Designing a minibinder for a Mesorhizobium hemerythrin domain

The target is a hemerythrin domain-containing protein from Mesorhizobium.

Target sequence: MADQLPNVDRLQCLNLANSIVPLTRDVHRYEETVVFPAYEAALTMAKASLSSVTRLRAEHIEDECFAGEVTEALLAIGHGEGTENAEAVGFMLRGFFESLRRHIAFEREHLLPRIGIDE

Starting binder sequence: MSRSKSKRRRRIIYEVLIKYLKEFIESQLEIYKRLVKRDPNPPDKDIKKFKQAIKTLIKILDDLEI

Predicted starting complex, target first:
């Protein structure tokens, strides 16, 4: 066993890695069963297209797969396995977060006004 | 076993993940707060799991920020 002081960074990586996929799925389930139906109802009342709901659901599937890839990288690092290419891991993480940002930006810009307003 | 590269990689991942997960949490809390204003007590198991998931993420991020 490696003799490291402090080991907080490694333990934190493992803790985070083990949490990403389950937490992402729990948030996505909440959105799909609570948030998206409220958004769909608002879109229907406004006679607007429901295509954005289909897009958001597809993004959940893609982002869960992406979260799995991130988890694998974090577990390797947390178990003391060096990765050969820090730039490749960094590039993967930026891709994951850009996808997440686009999803969140759409929700903030288009979904929130319809579910949080007196309509 | 720890190597110089492994420590640097953990630090890079740590800093990037904290920044973006904070944005994710803020967005999800904003959505939740608006829904609670419409229905203050929705007794749904998915809402329960969501609240637990957000609390867990906040705790993990607090632990990571030293």
């Amino acid at each position: 066993m490696a003799d490291q002081l402090p080991n907080v960074d490694r333990l934190q990586c493992l803790n985070l890695a083990n949490s990403i996929v389950p937490l992402t799925r729990d948030v996505h389930r909440y959105e799909e069963t609570v948030v998206f139906p409220a958004y769909e109802a608002a879109l229907t009342m406004a006679k607007a297209s429901l295509s954005s709901v289909t897009r958001l659901r597809a993004e959940h599937i893609e982002d869960e797969c992406f979260a799995g890839e991130v988890t694998e990288a974090l577990l390797a690092i947390g178990h003391g396995e060096g990765t050969e290419n820090a730039e490749a891991v960094g590039f993967m993480l930026r891709g994951f977060f850009e996808s997440l940002r686009r999803h969140i930006a759409f929700e903030r810009e288009h979904l929130l006004p319809r579910i949080g307003i007196d309509e | 076993m720890s190597r110089s590269k492994s420590k640097r990689r953990r630090r890079i991942i740590y800093e990037v993940l904290i920044k973006y997960l904070k944005e994710f949490i803020e967005s999800q809390l904003e959505i939740y707060k608006r829904l609670v204003k419409r229905d203050p007590n929705p007794p749904d198991k998915d809402i329960k799991k969501f609240k637990q998931a957000i609390k867990t993420l906040i705790k993990i991020l607090d632990d990571l920020e030293i």

Every structure and binding outcome described here is a computed prediction, not a measurement.

What happens when p.Leu57Phe puts an aromatic ring in the binder's second helix?

Prediction: The variant is less likely to bind, by the model. Leu57 rests against target Leu23, whereas with Phe57 the binder cannot be placed reliably. The ring may be too bulky for this spot, and the starting design remains the baseline.

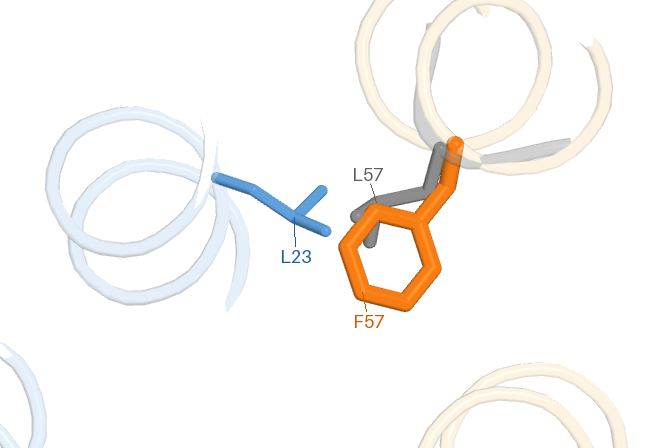
The p.Leu57Phe change, with the old side chain in gray, the new one in orange and target Leu23 in blue. Dashes in these pictures mark polar contacts in a single prediction; a bond that most other predictions lack is treated as absent in the text.

How does p.Leu17Glu + p.Ala53Ser + p.Thr56Ser + p.Leu57Ile fare?

Prediction: The model rates it less likely to bind. In the baseline, first-helix Leu17 meets target Leu16, Leu74 and Phe97, while the other three residues gather around target Leu23. The variant has no dependable bound structure. A charge among oily side chains is a plausible cause, though any of the changes could contribute.

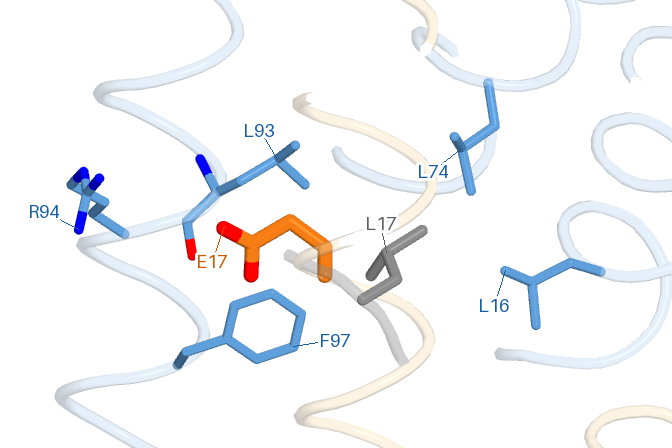
The p.Leu17Glu change, overlaid on the baseline pose, with target Leu16, Leu74 and Phe97.

What about p.Tyr32Leu, in the first helix?

Prediction: Binding is less likely, by the model. Tyr32 lies against target Tyr30, and with leucine there the binder's position becomes uncertain. Leucine is hydrophobic but may be a poor substitute for contact between aromatic rings.

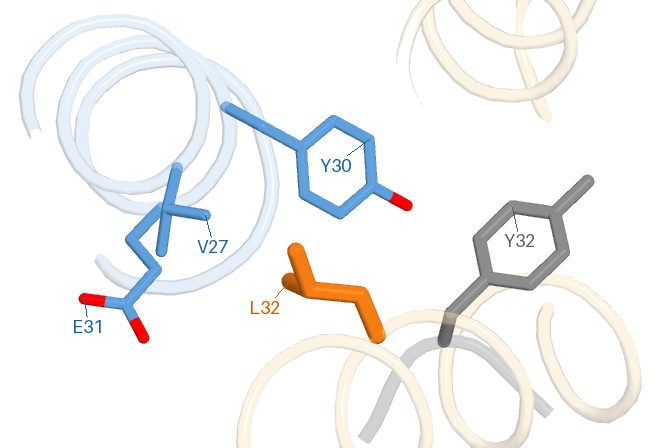
The p.Tyr32Leu change beside target Val27, Tyr30 and Glu31.

What do two amide side chains do in p.Ser2Asn + p.Tyr20Gln?

Prediction: They leave the modelled design less likely to bind. Ser2, in the opening loop, has no lasting contact, but first-helix Tyr20 touches target Phe97 and Arg101 and hydrogen-bonds to the latter. No reliable complex emerges. Losing the ring is the likelier cause, though it is not tested alone.

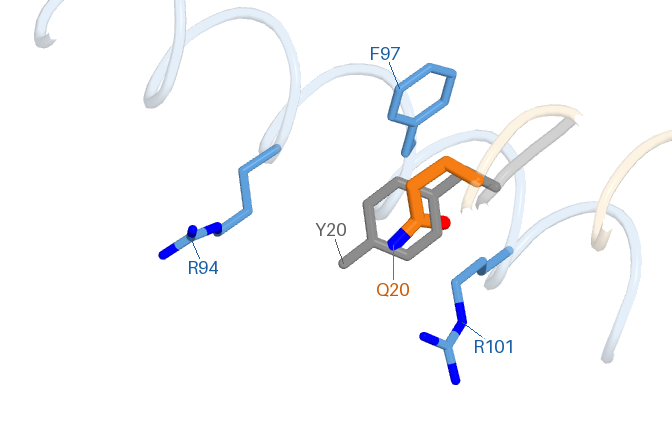
The p.Tyr20Gln change with target Arg94, Phe97 and Arg101.

What if two first-helix arginines turn hydrophobic, in p.Arg9Met + p.Arg34Phe?

Prediction: By the model, this variant is less likely to bind. Arg9 touches target Ala86, while Arg34 lies against target Leu112 and Gly116 and hydrogen-bonds to the Leu112 backbone. A phenylalanine side chain cannot make that bond, which may matter, but the new pose is too uncertain to interpret.

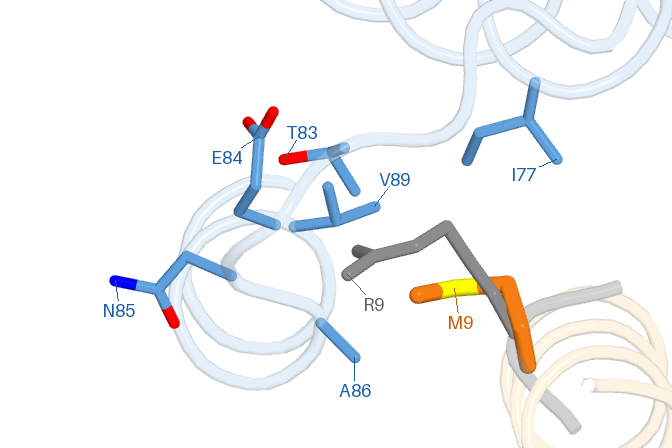
The p.Arg9Met change near target Thr83, Ala86 and Val89.

How does a charge reversal in the first helix, p.Arg10Glu, play out?

Prediction: The design is more likely to bind, by the model, and becomes the baseline. Binder Arg10 leans on target Ile77, whereas Glu10 only grazes target Ile77 and Thr83, and binder Phe24 loses target Ile104. These contacts do not explain the gain. Possibly an acid eases repulsion in this very positive stretch of the binder, or with the target's own Arg10.

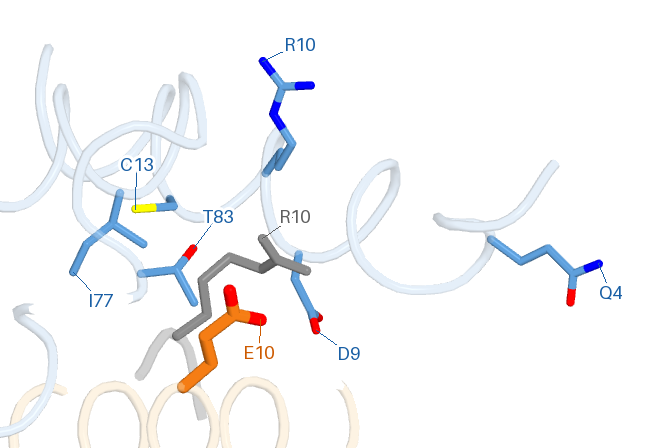
The binder's p.Arg10Glu change with target Arg10, Ile77 and Thr83.

What follows from p.Ile47Thr, in the second helix?

Prediction: The model finds binding more likely, so Thr47 is carried forward. Both side chains touch target Tyr30, but binder Arg38 now rests on target Ile115, and binder Asp46 on target Arg29. Threonine is branched like isoleucine but smaller, which may let the surrounding surfaces settle together.

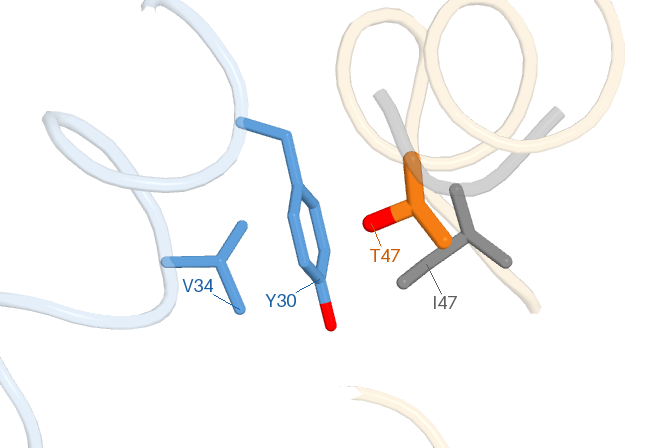
The p.Ile47Thr change beside target Tyr30 and Val34.

Where does p.Leu17Arg + p.Tyr20Arg + p.Arg34Leu + p.Phe50Gln lead?

Prediction: This variant is far less likely to bind, by the model, and has no trustworthy pose. In the baseline, Leu17 and Tyr20 share target Phe97, Arg34 bonds to the backbone of target Leu112, and second-helix Phe50 covers target Val27 and Tyr30. Making hydrophobic contacts charged or polar while removing that bond probably disturbs several regions at once.

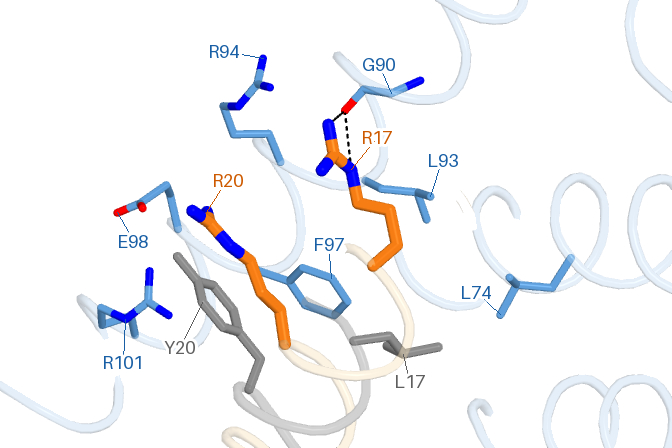
The p.Leu17Arg + p.Tyr20Arg changes with target Leu74, Leu93, Phe97 and Arg101.

What comes of shrinking first-helix side chains with p.Arg11Gly + p.Ile13Thr + p.Gln28Thr + p.Ile31Val?

Prediction: The result is less likely to bind, according to the model. The binder shifts, and Thr13 keeps target Ile77 but loses Leu93. Thr28 gives up target Val27 and a hydrogen bond to Glu31, merely brushing Ile104. Val31 keeps target Leu112 but trades Val35 and Glu107 for Arg108. Position 11 has no stable contact either way. The shorter side chains may lack reach, and glycine may loosen the helix.

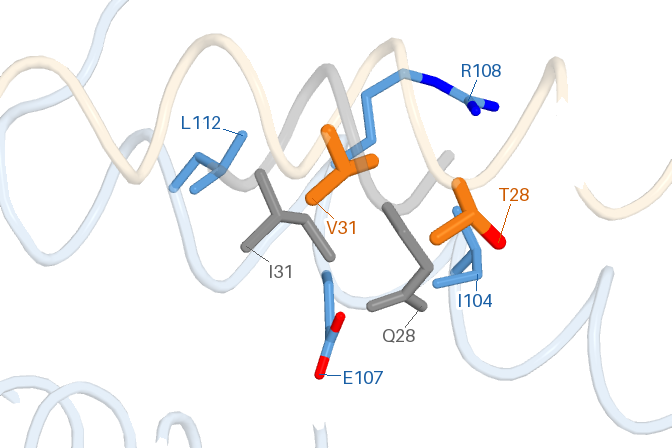
The p.Ile31Val + p.Gln28Thr changes, with the old binder overlaid on the new pose, near target Ile104, Glu107, Arg108 and Leu112.

How does p.Leu57Ile do on its own?

Prediction: By the model, binding is far less likely. Either isomer touches target Leu23, but binder Phe24 loses target Leu100, Arg38 stops resting on target Ile115, and the Asp63 backbone loses its hydrogen bond to target Gln12. Isoleucine branches closer to the backbone and suits helices less well. Together with the phenylalanine result, this suggests that leucine's particular shape matters here.

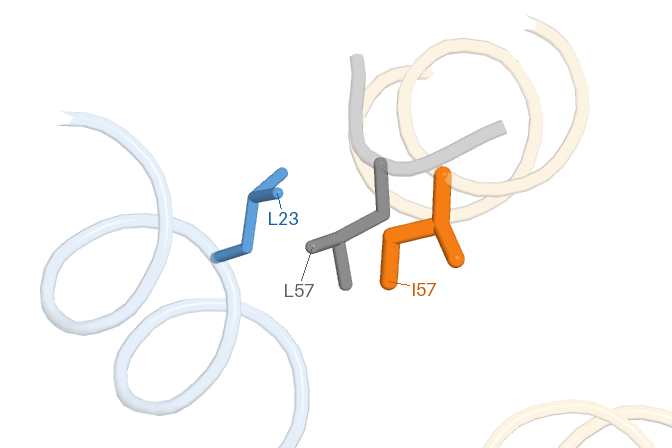
The p.Leu57Ile change next to target Leu23.

What does an added hydroxyl do in p.Phe50Tyr?

Prediction: It makes the design far less likely to bind, by the model. The ring still meets target Val27 and Tyr30, but the binder moves. Its Phe24, Glu30 and Ile31 lose target Val27, Leu112 and Val35 respectively, and its Arg34 approaches the similarly charged target Arg108. New contacts with target Val8 and Leu93 apparently do not compensate. The hydroxyl may have no room in the original arrangement.

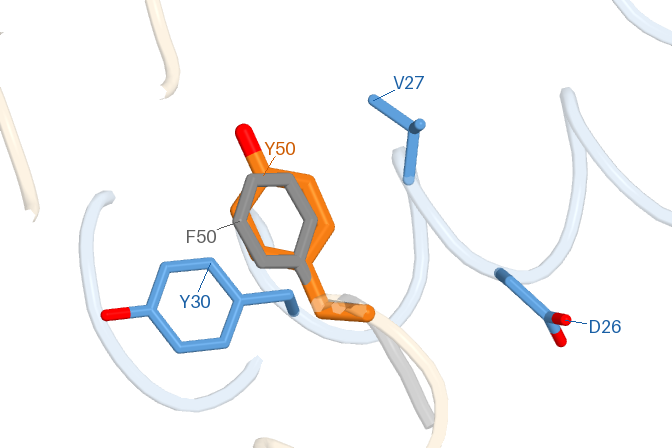
The p.Phe50Tyr change with target Asp26, Val27 and Tyr30.

What is the effect of p.Ser6Ile + p.Tyr14Met + p.Arg38Lys + p.Ile60Phe?

Prediction: This variant is more likely to bind, by the model, and all four changes enter the baseline. Where loop residue Ser6 touches target Thr83, Ile6 nestles among target Val8, Arg10, Cys13 and Ile77. The backbones of binder Ile6 and Ser4 hydrogen-bond to those of target Val8 and Arg10, and binder Arg3 gains a salt bridge to target Asp9 and contact with Leu11.

In the first helix, Met14 meets target Val8 and Leu74, replacing tyrosine's contacts with Asp9 and Cys13. Lys38 exchanges a hydrogen bond to the target Ile115 backbone for a salt bridge with Asp118. In the second helix, Phe60 keeps target Leu16 and adds Gln12. The strand-like pairing of the loops is an appealing explanation, but no change can be credited alone.

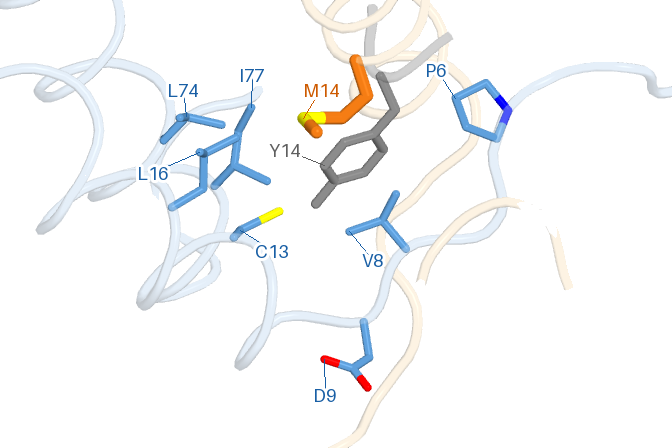
The p.Tyr14Met change among target Val8, Asp9, Cys13 and Leu74.

What happens when one positive residue replaces another in p.Arg34Lys?

Prediction: The model judges the variant less likely to bind. In this baseline, Arg34 hydrogen-bonds to the backbones of target Leu112 and Ile115, whereas lysine only rests against Leu112. The binder's opening loop also gains target Thr83 but sheds other contacts. Arginine's broad, hydrogen-bonding tip seems to matter beyond its charge.

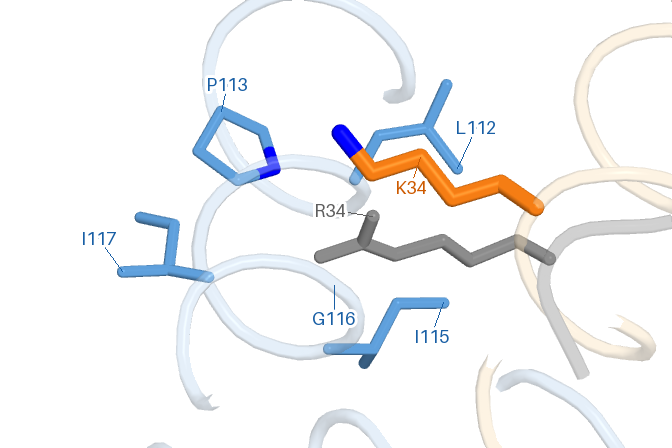
The p.Arg34Lys change beside target Leu112, Ile115 and Gly116.

And p.Leu64Asn, near the end of the second helix?

Prediction: Binding becomes far less likely, by the model. Leu64 lies against target Val8 and Gln12, while Asn64 keeps Val8 and hydrogen-bonds to Gln12. Distant contacts rearrange, with binder Leu35 replacing Tyr32 against target Tyr30. The contacts do not readily explain so large a drop, though taking a polar amide out of water may cost more than its new bond repays.

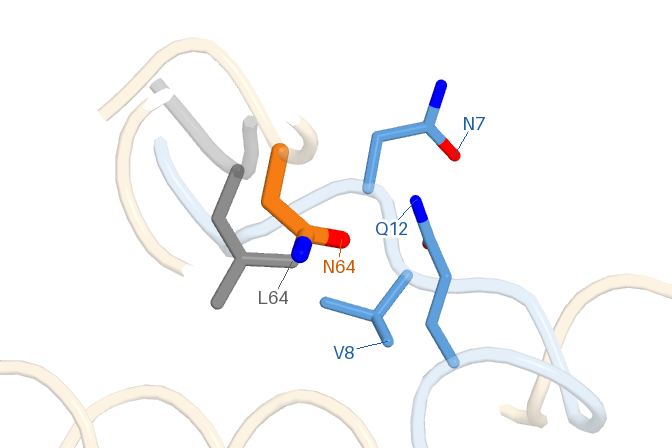
The p.Leu64Asn change with target Asn7, Val8 and Gln12.

How does p.Lys5Asn + p.Arg11Ala + p.Thr47Ile + p.Ile54Val compare?

Prediction: It is far less likely to bind, by the model, which finds no convincing placement. In the baseline, Lys5 touches target Asn7 and Asp9, and Arg11 forms a salt bridge with target Asp3 while lying along Leu5 and Pro6. Thr47 meets target Tyr30, and Ile54 skims target Val27. A looser hold on the target's N-terminal loop and the reversal of the earlier gain at position 47 may both contribute.

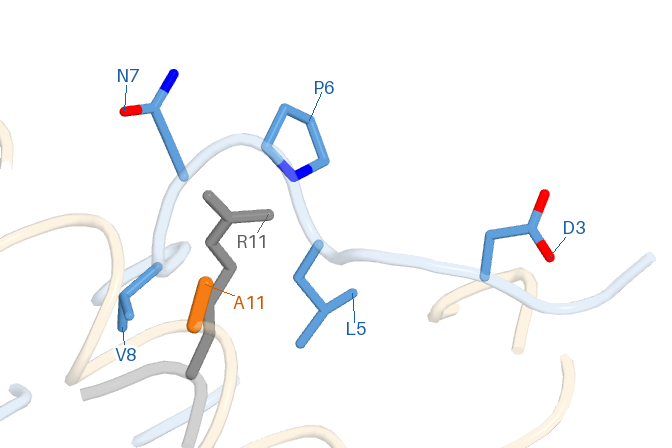
The p.Arg11Ala change near target Asp3, Leu5 and Pro6.

What does p.Leu35Ala do, late in the first helix?

Prediction: The modelled variant is far less likely to bind. Leu35 sits against target Val35 and Ile115, but alanine scarcely reaches target Tyr30 and Val35. The binder shifts, and its distant Arg3 and Ser4 lose their links to target Asp9, Leu11 and Arg10. Leucine's bulk probably helps seat the whole binder.

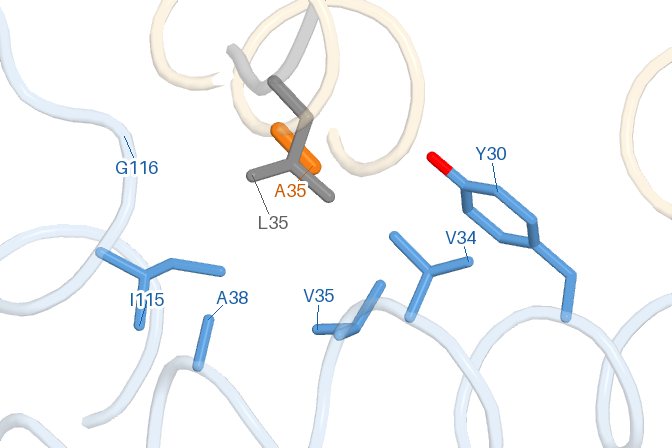
The p.Leu35Ala change with target Tyr30, Val35 and Ile115.

What about lengthening a side chain on each helix, with p.Ser27Leu + p.Asp46Glu?

Prediction: The design is more likely to bind, by the model, and both changes are kept. Ser27 touches target Ile104, while Leu27 also reaches Glu107 and Arg108. Binder Tyr20 and Phe24 gain target Ile104 too. Glu46 stays against target Thr33 without aspartate's hydrogen bond, and some contacts elsewhere lapse. A fuller hydrophobic cluster around target Ile104 may explain the gain, but neither change is tested separately.

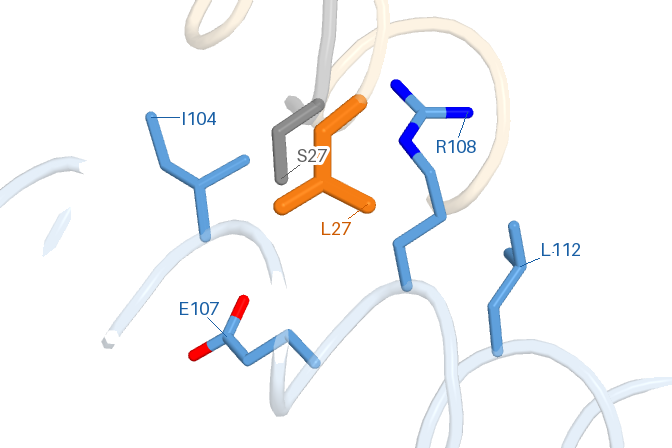
The p.Ser27Leu change beside target Ile104, Glu107, Arg108 and Leu112.

The best design overall carries p.Ser6Ile + p.Arg10Glu + p.Tyr14Met + p.Ser27Leu + p.Arg38Lys + p.Asp46Glu + p.Ile47Thr + p.Ile60Phe. By the model, it is far more likely to bind than the starting design, and its interface is predicted with confidence.

Final binder sequence: MSRSKIKRRERIIMEVLIKYLKEFIELQLEIYKRLVKKDPNPPDKETKKFKQAIKTLIKFLDDLEI

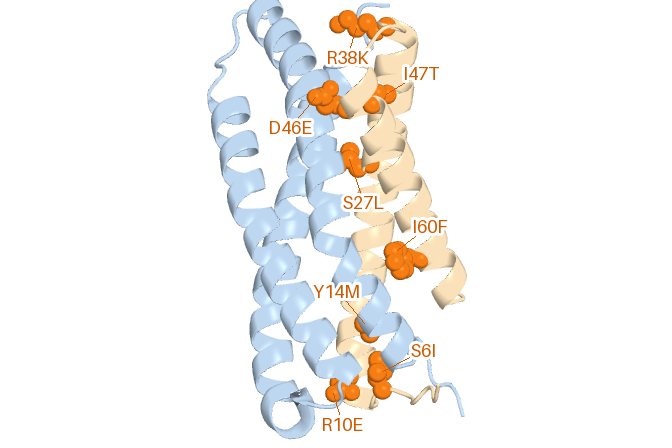
The final complex, with the target in pale blue, the binder in pale orange and side chains that differ from the start as orange spheres.

For this target, the predictions favor a closely fitted hydrophobic face across both binder helices. On the first, Leu17 and Tyr20 cover target Phe97, Phe24 and Leu27 meet target Ile104, and Ile31 and Leu35 sit against target Val35 and Ile115. On the second, Phe50 meets target Val27 and Tyr30, Leu57 meets target Leu23, and Leu64 meets target Val8. Single changes give the clearest support for leucine at 35, 57 and 64 and phenylalanine at 50.

Around that face, they favor glutamate at 10, tyrosine at 32, threonine at 47, and arginine at 34 to bond with the target backbone at Leu112. Ile6, Met14, Lys38 and Phe60 are supported only as a group, in a design that pairs with the target's N-terminal loop and reaches its Asp118. Leu27 and Glu46 are likewise supported only together.

The predictions argue against putting charged or polar groups into the hydrophobic face or trimming its side chains. They also discourage treating similar residues as interchangeable, since isoleucine at 57, tyrosine at 50 and lysine at 34 each make modelled binding less likely.